# Mutating a nanobody against ribosome-binding factor A

The nanobody covered a mixed surface on ribosome-binding factor A from Thermosulfidibacter takaii: a helix rich in charged residues, the loop that follows it, the edge of a β-strand and a neighbouring loop. Hydrophobic side chains lay among the charges, and the strand offered backbone groups for hydrogen bonding.

Target sequence: MMKGYKRTDRLAELIREEIADILISGSVKDLDIGFVTITRVKVSADLSFADVYFSVLDGSWDYTKQQLEMHRVEIQSYIGRDLRLKRLPKLRFFEDRSLEHVERIETLLKRIKDEEECS

Starting nanobody: QVQLQESGGGLVQAGGSLRLSCAASERNGRIYVAGWFRQAPGREREFLAQIRLKNGSTYYAESVKDRTTISRDNAKNTVYLEMNNLNADDTGIYFCAALVITPYRSKRQHFYWGQGTQVTVSS

Backbone model:
């Protein structure tokens, strides 16, 4: 087990929590997003990058990514201040469509079950 | 846990209006965003409207924004969807959704869905 994973895993979870709080709180006033969740964060071993994975409920994948990228510097500023980081990884935003797929399967199974109850 | 219960669906005449309700029970989390989606047969689930419960700001899908209103009654813990000038394309199952943050450990964000309520628009 590599020792660096444990340190970057802790930072990744702190960044995930902080981004989630920033998005929910409305701290970034011009950020136009709706149903967005931050599913995971991965911090590179050299701490240069934090890969932020997000999921949307409303299907606004491209728009949401654009909004997050447009406000990246402000989001990074809040993270750096709140976590008191000397060196803040640069955020990179990626879609995580795995939750969408899971939710669609569960929705389909629920409909099948509801139709069976009518029989 | 958060449970969402929709009501107000049914048969509606073309040109008419609908008013859906979504009552939320909130035990171990706080709802931050609530909204409405719909799904027509054979189509993907479509976003309609959302409301941020902290400040009341609203956002609407472009296709319906001129005839749709989302609102809230915090005392009843209920979110409403009103839609006017209905047509056959509005037929589908309407779902309430919520974004919840749990208060413990990692402050995870969770999406919750209601069971859905059928709206059928007839001529």
């Amino acid at each position: 087990m590599m020792k660096g994973y444990k340190r970057t895993d802790r930072l990744a979870e702190l960044i995930r929590e902080e981004i989630a709080d920033i998005l929910i709180s409305g701290s970034v006033k011009d950020l136009d997003i709706g149903f967005v969740t931050i599913t995971r964060v991965k911090v590179s071993a050299d701490l240069s990058f934090a890969d932020v994975y997000f999921s949307v409920l409303d299907g606004s994948w491209d728009y949401t990514k654009q909004q997050l990228e447009m406000h990246r510097v402000e989001i990074q500023s809040y993270i750096g201040r709140d976590l008191r980081l000397k060196r803040l990884p640069k955020l990179r935003f990626f879609e995580d469509r795995s939750l969408e797929h899971v939710e669609r399967i569960e929705t389909l199974l629920k409909r099948i079950k509801d139709e069976e109850e009518c029989s | 846990q958060v449970q969402l219960q929709e009501s107000g669906g049914g048969l509606v005449q073309a040109g008419g209006s609908l008013r859906l309700s979504c009552a939320a029970s909130e035990r171990n989390g706080r709802i931050y965003v609530a909204g409405w989606f719909r799904q027509a047969p054979g189509r993907e689930r479509e976003f309609l409207a959302q409301i941020r419960l902290k400040n009341g700001s609203t956002y609407y899908a472009e296709s319906v924004k001129d005839r749709t209103t989302i609102s809230r009654d915090n005392a009843k813990n209920t979110v409403y969807l009103e839609m006017n000038n209905l047509n056959a394309d509005d037929t589908g199952i309407y779902f309430c959704a919520a974004l919840v943050i749990t208060p413990y450990r990692s402050k995870r964000q969770h999406f919750y869905w209601g069971q859905g309520t059928q709206v059928t628009v007839s001529s």

All structures and binding outcomes described here were computational predictions, and none was measured. Residues are numbered sequentially along each chain, not by an antibody convention. Each variant was built on, and compared with, the best design up to that point, called the baseline.

## Lys107→Arg

Lys107→Arg left the nanobody an equally good binder in the prediction. Both the lysine and the arginine at this CDR3 position formed a salt bridge with Asp21 on the target's helix, suggesting that either long, positive side chain served. The baseline kept lysine.

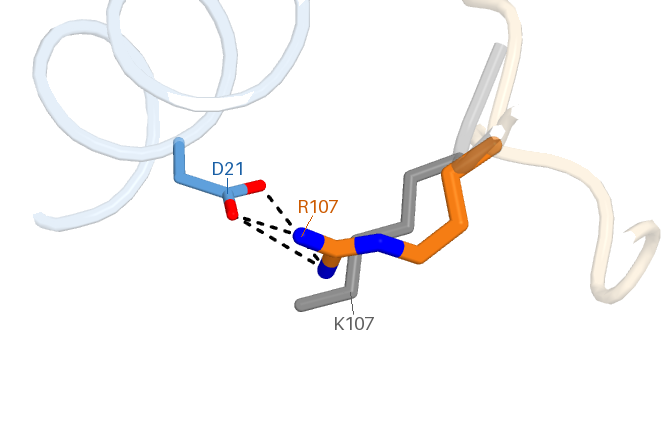
Lys107→Arg beside target Asp21, with the old side chain in gray, the new one in orange and target residues in blue. In every panel, a dashed line is a polar contact in that particular model; a bond that most other predictions lack is treated as absent in the text.

## Gly35→Ile, Leu99→Trp and Arg108→Gln

Predicted binding deteriorated sharply after Gly35→Ile, Leu99→Trp and Arg108→Gln. In the baseline, Gly35 of CDR1 grazed target Phe35, and Leu99 of CDR3 packed against it. The binder's Arg108 formed a salt bridge with target Glu13 while lying against the similarly charged target Arg16. The variant could not be placed reliably, so crowding and the loss of charge remained only possible causes.

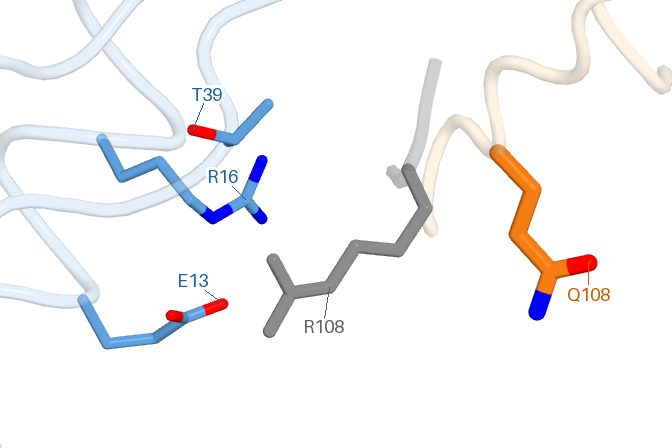
Arg108→Gln, overlaid on the baseline pose, with target Glu13, Arg16 and Thr39.

## Lys54→Ile and Ser57→Lys

The variant with Lys54→Ile and Ser57→Lys, set against the baseline, was a stronger predicted binder. Both mutations lay in CDR2. Ile54 packed against target Ser25, which the lysine had only brushed. Lys57 formed a salt bridge with target Asp32, where serine had made no lasting contact. Either addition, or both, may have outweighed a lost hydrogen bond between binder Gln109 and target Thr37. This variant became the baseline.

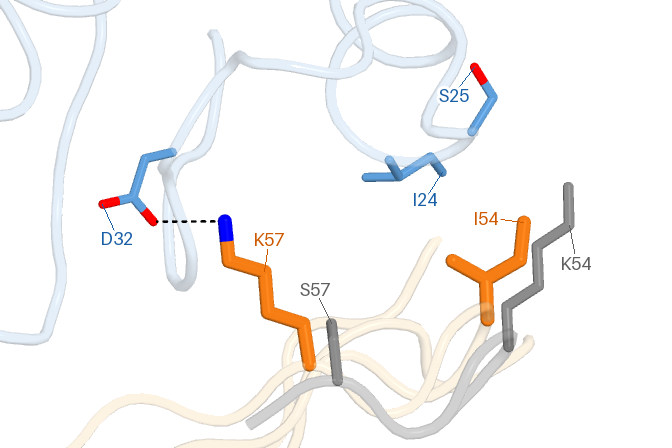
Lys54→Ile and Ser57→Lys with target Ile24, Ser25 and Asp32.

## Lys107→Arg with the new CDR2

When Lys107→Arg was engineered into this baseline, the target was predicted to find the nanobody an unchanged partner. Arginine again reproduced the lysine's salt bridge with target Asp21, and again it was not retained.

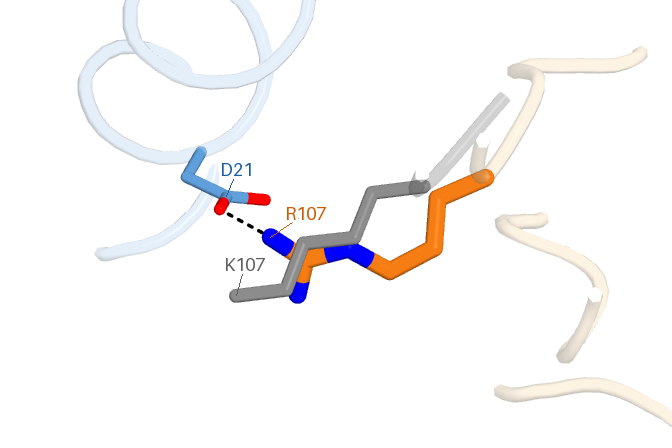
Lys107→Arg next to target Asp21.

## Gln50→Ser

Gln50→Ser left the computed binding about where it had been. The shorter serine still packed against target Phe35, so this CDR2 contact apparently did not require the full length of glutamine. The baseline was unchanged.

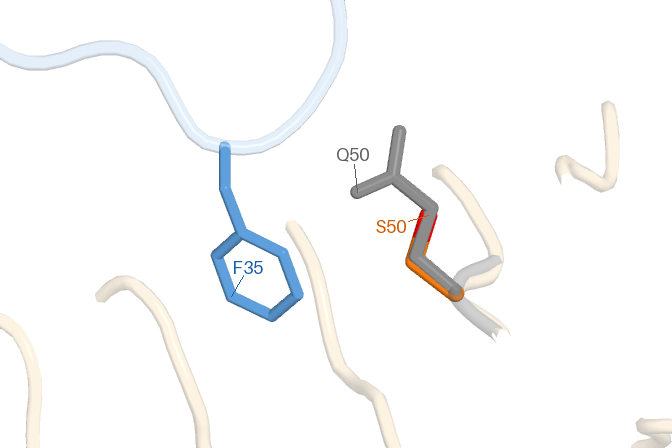
Gln50→Ser near target Phe35, with the old binder overlaid on the new pose.

## Leu99→Ile, Ile101→Ser and Phe111→Tyr

Modelled binding fell steeply after Leu99→Ile, Ile101→Ser and Phe111→Tyr, and no trustworthy pose emerged. These CDR3 positions had supplied hydrophobic packing: Leu99 on target Phe35, Ile101 on target Ile24, and Phe111 on target Phe35, Thr37, Val56 and Leu57. Bringing hydroxyl groups to these largely nonpolar surfaces may have been costly, as may the altered branching at position 99.

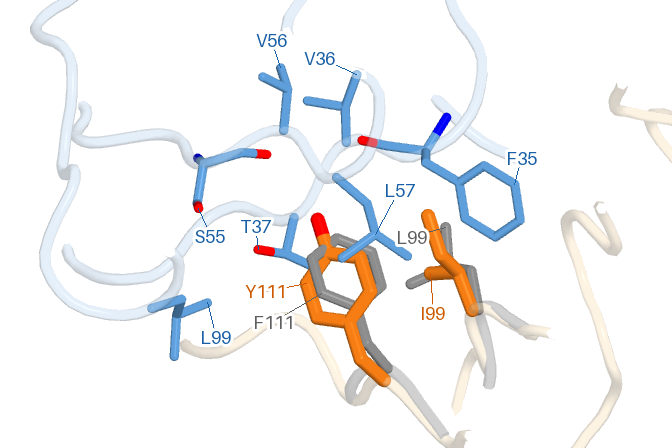
Phe111→Tyr and Leu99→Ile, overlaid on the baseline pose, with target Phe35, Thr37, Val56 and Leu57.

## Ala97→Leu and Phe111→Trp

The variant carrying Ala97→Leu and Phe111→Trp was predicted to be a far weaker binder than the baseline. Both original CDR3 residues had rested against target Phe35, and both replacements were larger. Overfilling that space was a plausible cause, although the variant's pose was too uncertain to show it.

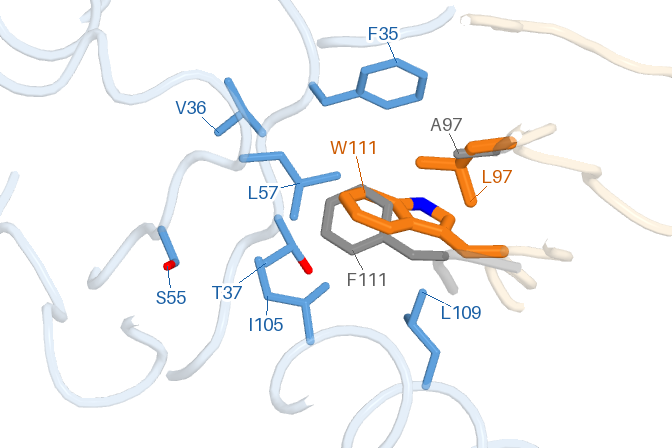
Phe111→Trp and Ala97→Leu with target Phe35, Thr37 and Leu57.

## Ile101→Leu, Pro103→Leu and Lys107→Arg

With Ile101→Leu, Pro103→Leu and Lys107→Arg engineered into CDR3, the target was expected to find the nanobody a tighter partner. Leu101 preserved the packing on target Ile24, and neither proline nor leucine at position 103 made steady contact. Arg107 kept the salt bridge with target Asp21 and also packed against it, while binder Ser106 lost its backbone hydrogen bond to target Arg16.

Arginine alone had twice been neutral, so the gain probably involved one or both leucines, perhaps through the shape of the loop. All three mutations entered the baseline.

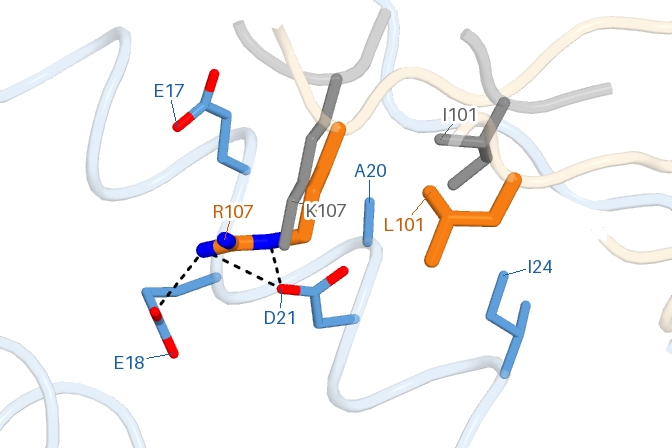
Lys107→Arg and Ile101→Leu with target Glu18, Asp21 and Ile24.

## Arg52→Lys, Gln109→Phe and Phe111→Asn

Arg52→Lys, Gln109→Phe and Phe111→Asn left the nanobody a much weaker predicted binder, with no dependable pose. Arg52 of CDR2 had hydrogen-bonded to the backbone of target Leu23 and Leu31. Gln109 of CDR3 had bonded to the backbone of target Val36 and Ile38 and packed on target Ala20 and Thr37.

Lysine has fewer hydrogen-bond donors than arginine, a phenylalanine ring has none, and Asn111 put a polar group where the binder had met target Phe35 and Leu57. Any of these changes could have contributed.

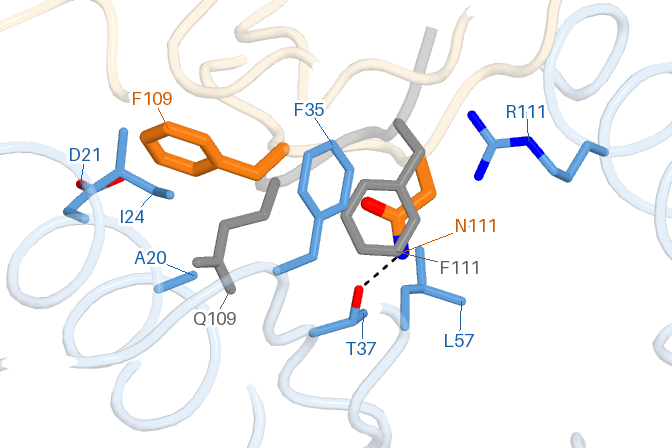
Gln109→Phe and Phe111→Asn with target Ala20, Phe35, Thr37 and Leu57.

## Tyr32→Ser, Leu99→Pro and Arg107→Met

Computed binding worsened greatly after Tyr32→Ser, Leu99→Pro and Arg107→Met. Ser32 in CDR1 still touched target Ile24, and Pro99 still touched target Phe35, but the uncharged Met107 lost contact with target Asp21. The nanobody shifted, and its Gln109 lost both its packing on target Ala20 and Thr37 and its hydrogen bond to target Val36. The damage thus spread beyond the mutated sites and could not be assigned to any one of them.

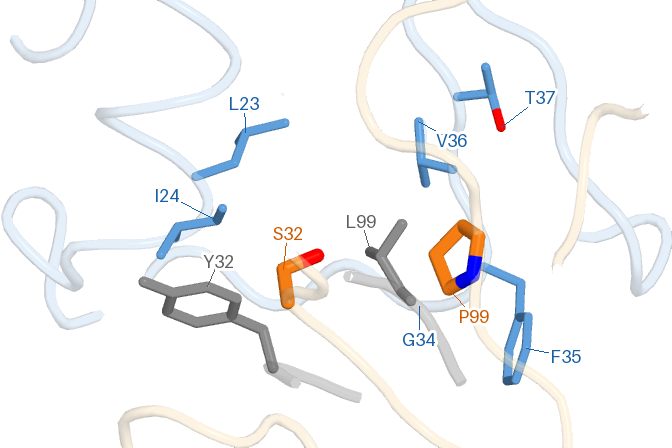
Leu99→Pro and Tyr32→Ser with target Ile24 and Phe35.

## Ala34→Met and Leu99→Ile

Compared with the baseline, the variant with Ala34→Met and Leu99→Ile was a much weaker binder in the model. Met34 in CDR1, like the alanine, only skimmed target Phe35, and Ile99 packed on that ring as leucine had.

The contacts changed elsewhere. Binder Gln50 gained interactions with target Ile33, Gly34 and Phe35, but three pairings disappeared: binder Val33 with target Gly34, binder Arg52 with target Leu31, and a salt bridge from framework Glu44 to target Arg104. The mutations may therefore have acted indirectly, by disturbing how the loops sat.

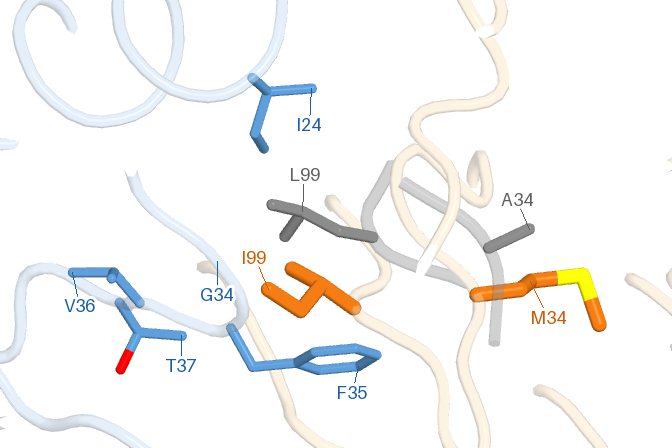
Leu99→Ile and Ala34→Met with target Gly34, Phe35 and Val36.

## Arg107→His

Once Arg107→His was introduced, the target was predicted to find the nanobody a looser partner. Histidine, shorter and mostly uncharged at neutral pH, made a hydrogen bond to target Asp21 in place of the salt bridge and packing. Binder Arg52 also lost its bond to target Leu31. Since lysine and arginine had been interchangeable, position 107 appeared to favor a positive charge with a long reach.

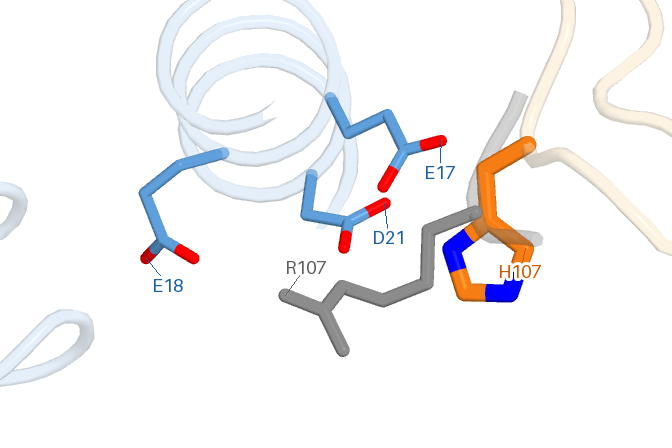
Arg107→His with target Glu17, Glu18 and Asp21.

## Phe111→Val

Phe111→Val made the nanobody a stronger predicted binder. Phenylalanine had packed on target Phe35, Thr37 and Leu57, whereas valine touched only Leu57, so the contacts did not explain the gain. A compact hydrophobic residue may have let CDR3 settle more easily. That reading was compatible with the poor results for tyrosine, tryptophan and asparagine here, although each had been accompanied by other mutations. Val111 joined the baseline.

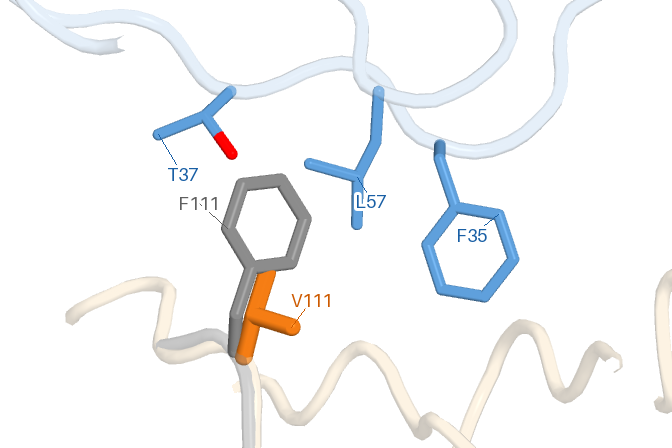
Phe111→Val with target Phe35, Thr37 and Leu57.

## Tyr32→Trp and Ile54→Thr

Predicted binding declined after Tyr32→Trp and Ile54→Thr. Trp32 kept the packing on target Ile24 and also reached target Ile33, but the smaller, more polar Thr54 left target Ser25 and only grazed Ile24. Binder Arg52 traded its hydrogen bond to target Leu23 for contacts with Ile33, and binder Gln50 gained a bond to the backbone of target Phe35. The new contacts apparently failed to offset those lost, though the two mutations could not be judged separately.

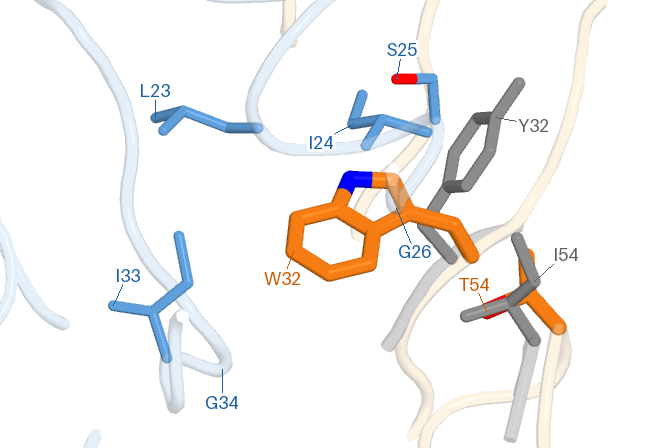
Tyr32→Trp and Ile54→Thr with target Leu23, Ile24, Ser25 and Ile33.

## Val100→Ala

The Val100→Ala variant was computed to bind the target about as well as the baseline. Neither side chain at this CDR3 position made a persistent contact with the target, which probably explained the tolerance. Valine was kept.

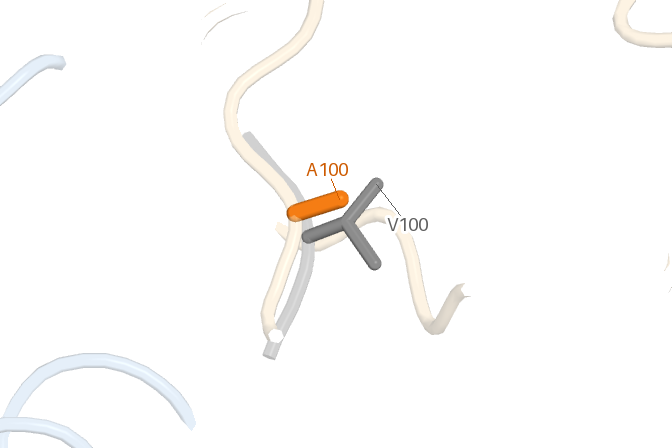
Val100→Ala, with no target residue close enough to be drawn.

## The final design

The best design carried Lys54→Ile, Ser57→Lys, Ile101→Leu, Pro103→Leu, Lys107→Arg and Phe111→Val. It was predicted to bind far better than the starting nanobody, although its modelled interface was only moderately certain.

Final nanobody: QVQLQESGGGLVQAGGSLRLSCAASERNGRIYVAGWFRQAPGREREFLAQIRLINGKTYYAESVKDRTTISRDNAKNTVYLEMNNLNADDTGIYFCAALVLTLYRSRRQHVYWGQGTQVTVSS

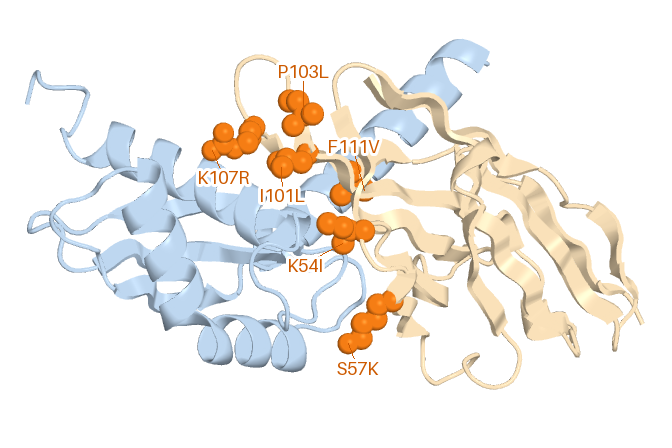
The final complex, with the target in pale blue, the binder in pale orange and the side chains that differ from the start as orange spheres.

## What the predictions favored

The predictions favored close hydrophobic packing at the centre of the site. Binder Val33, Phe37, Ala97 and Leu99 gathered around target Phe35, binder Tyr32 and Leu101 covered target Ile24, and a small Val111 joined framework Phe37 and Trp113 on target Leu57. Binder Ile54 extended the packing to target Ser25.

Around this core, the best designs kept hydrogen-bonding side chains at Arg52 and Gln109 to engage the target's backbone, and long positive ones facing its acids. Binder Lys57 paired with target Asp32, Arg108 with target Glu13, and Arg107 with target Asp21 or, in the final model, Glu18. Binder positions 50 and 100 tolerated smaller residues.

The clearest single change to avoid was giving up the long, charged side chain at binder position 107. On the less direct evidence of combined mutations, the predictions also disfavored replacing Leu99, adding bulk around target Phe35, placing polar groups on the hydrophobic patches, and removing the backbone hydrogen bonds.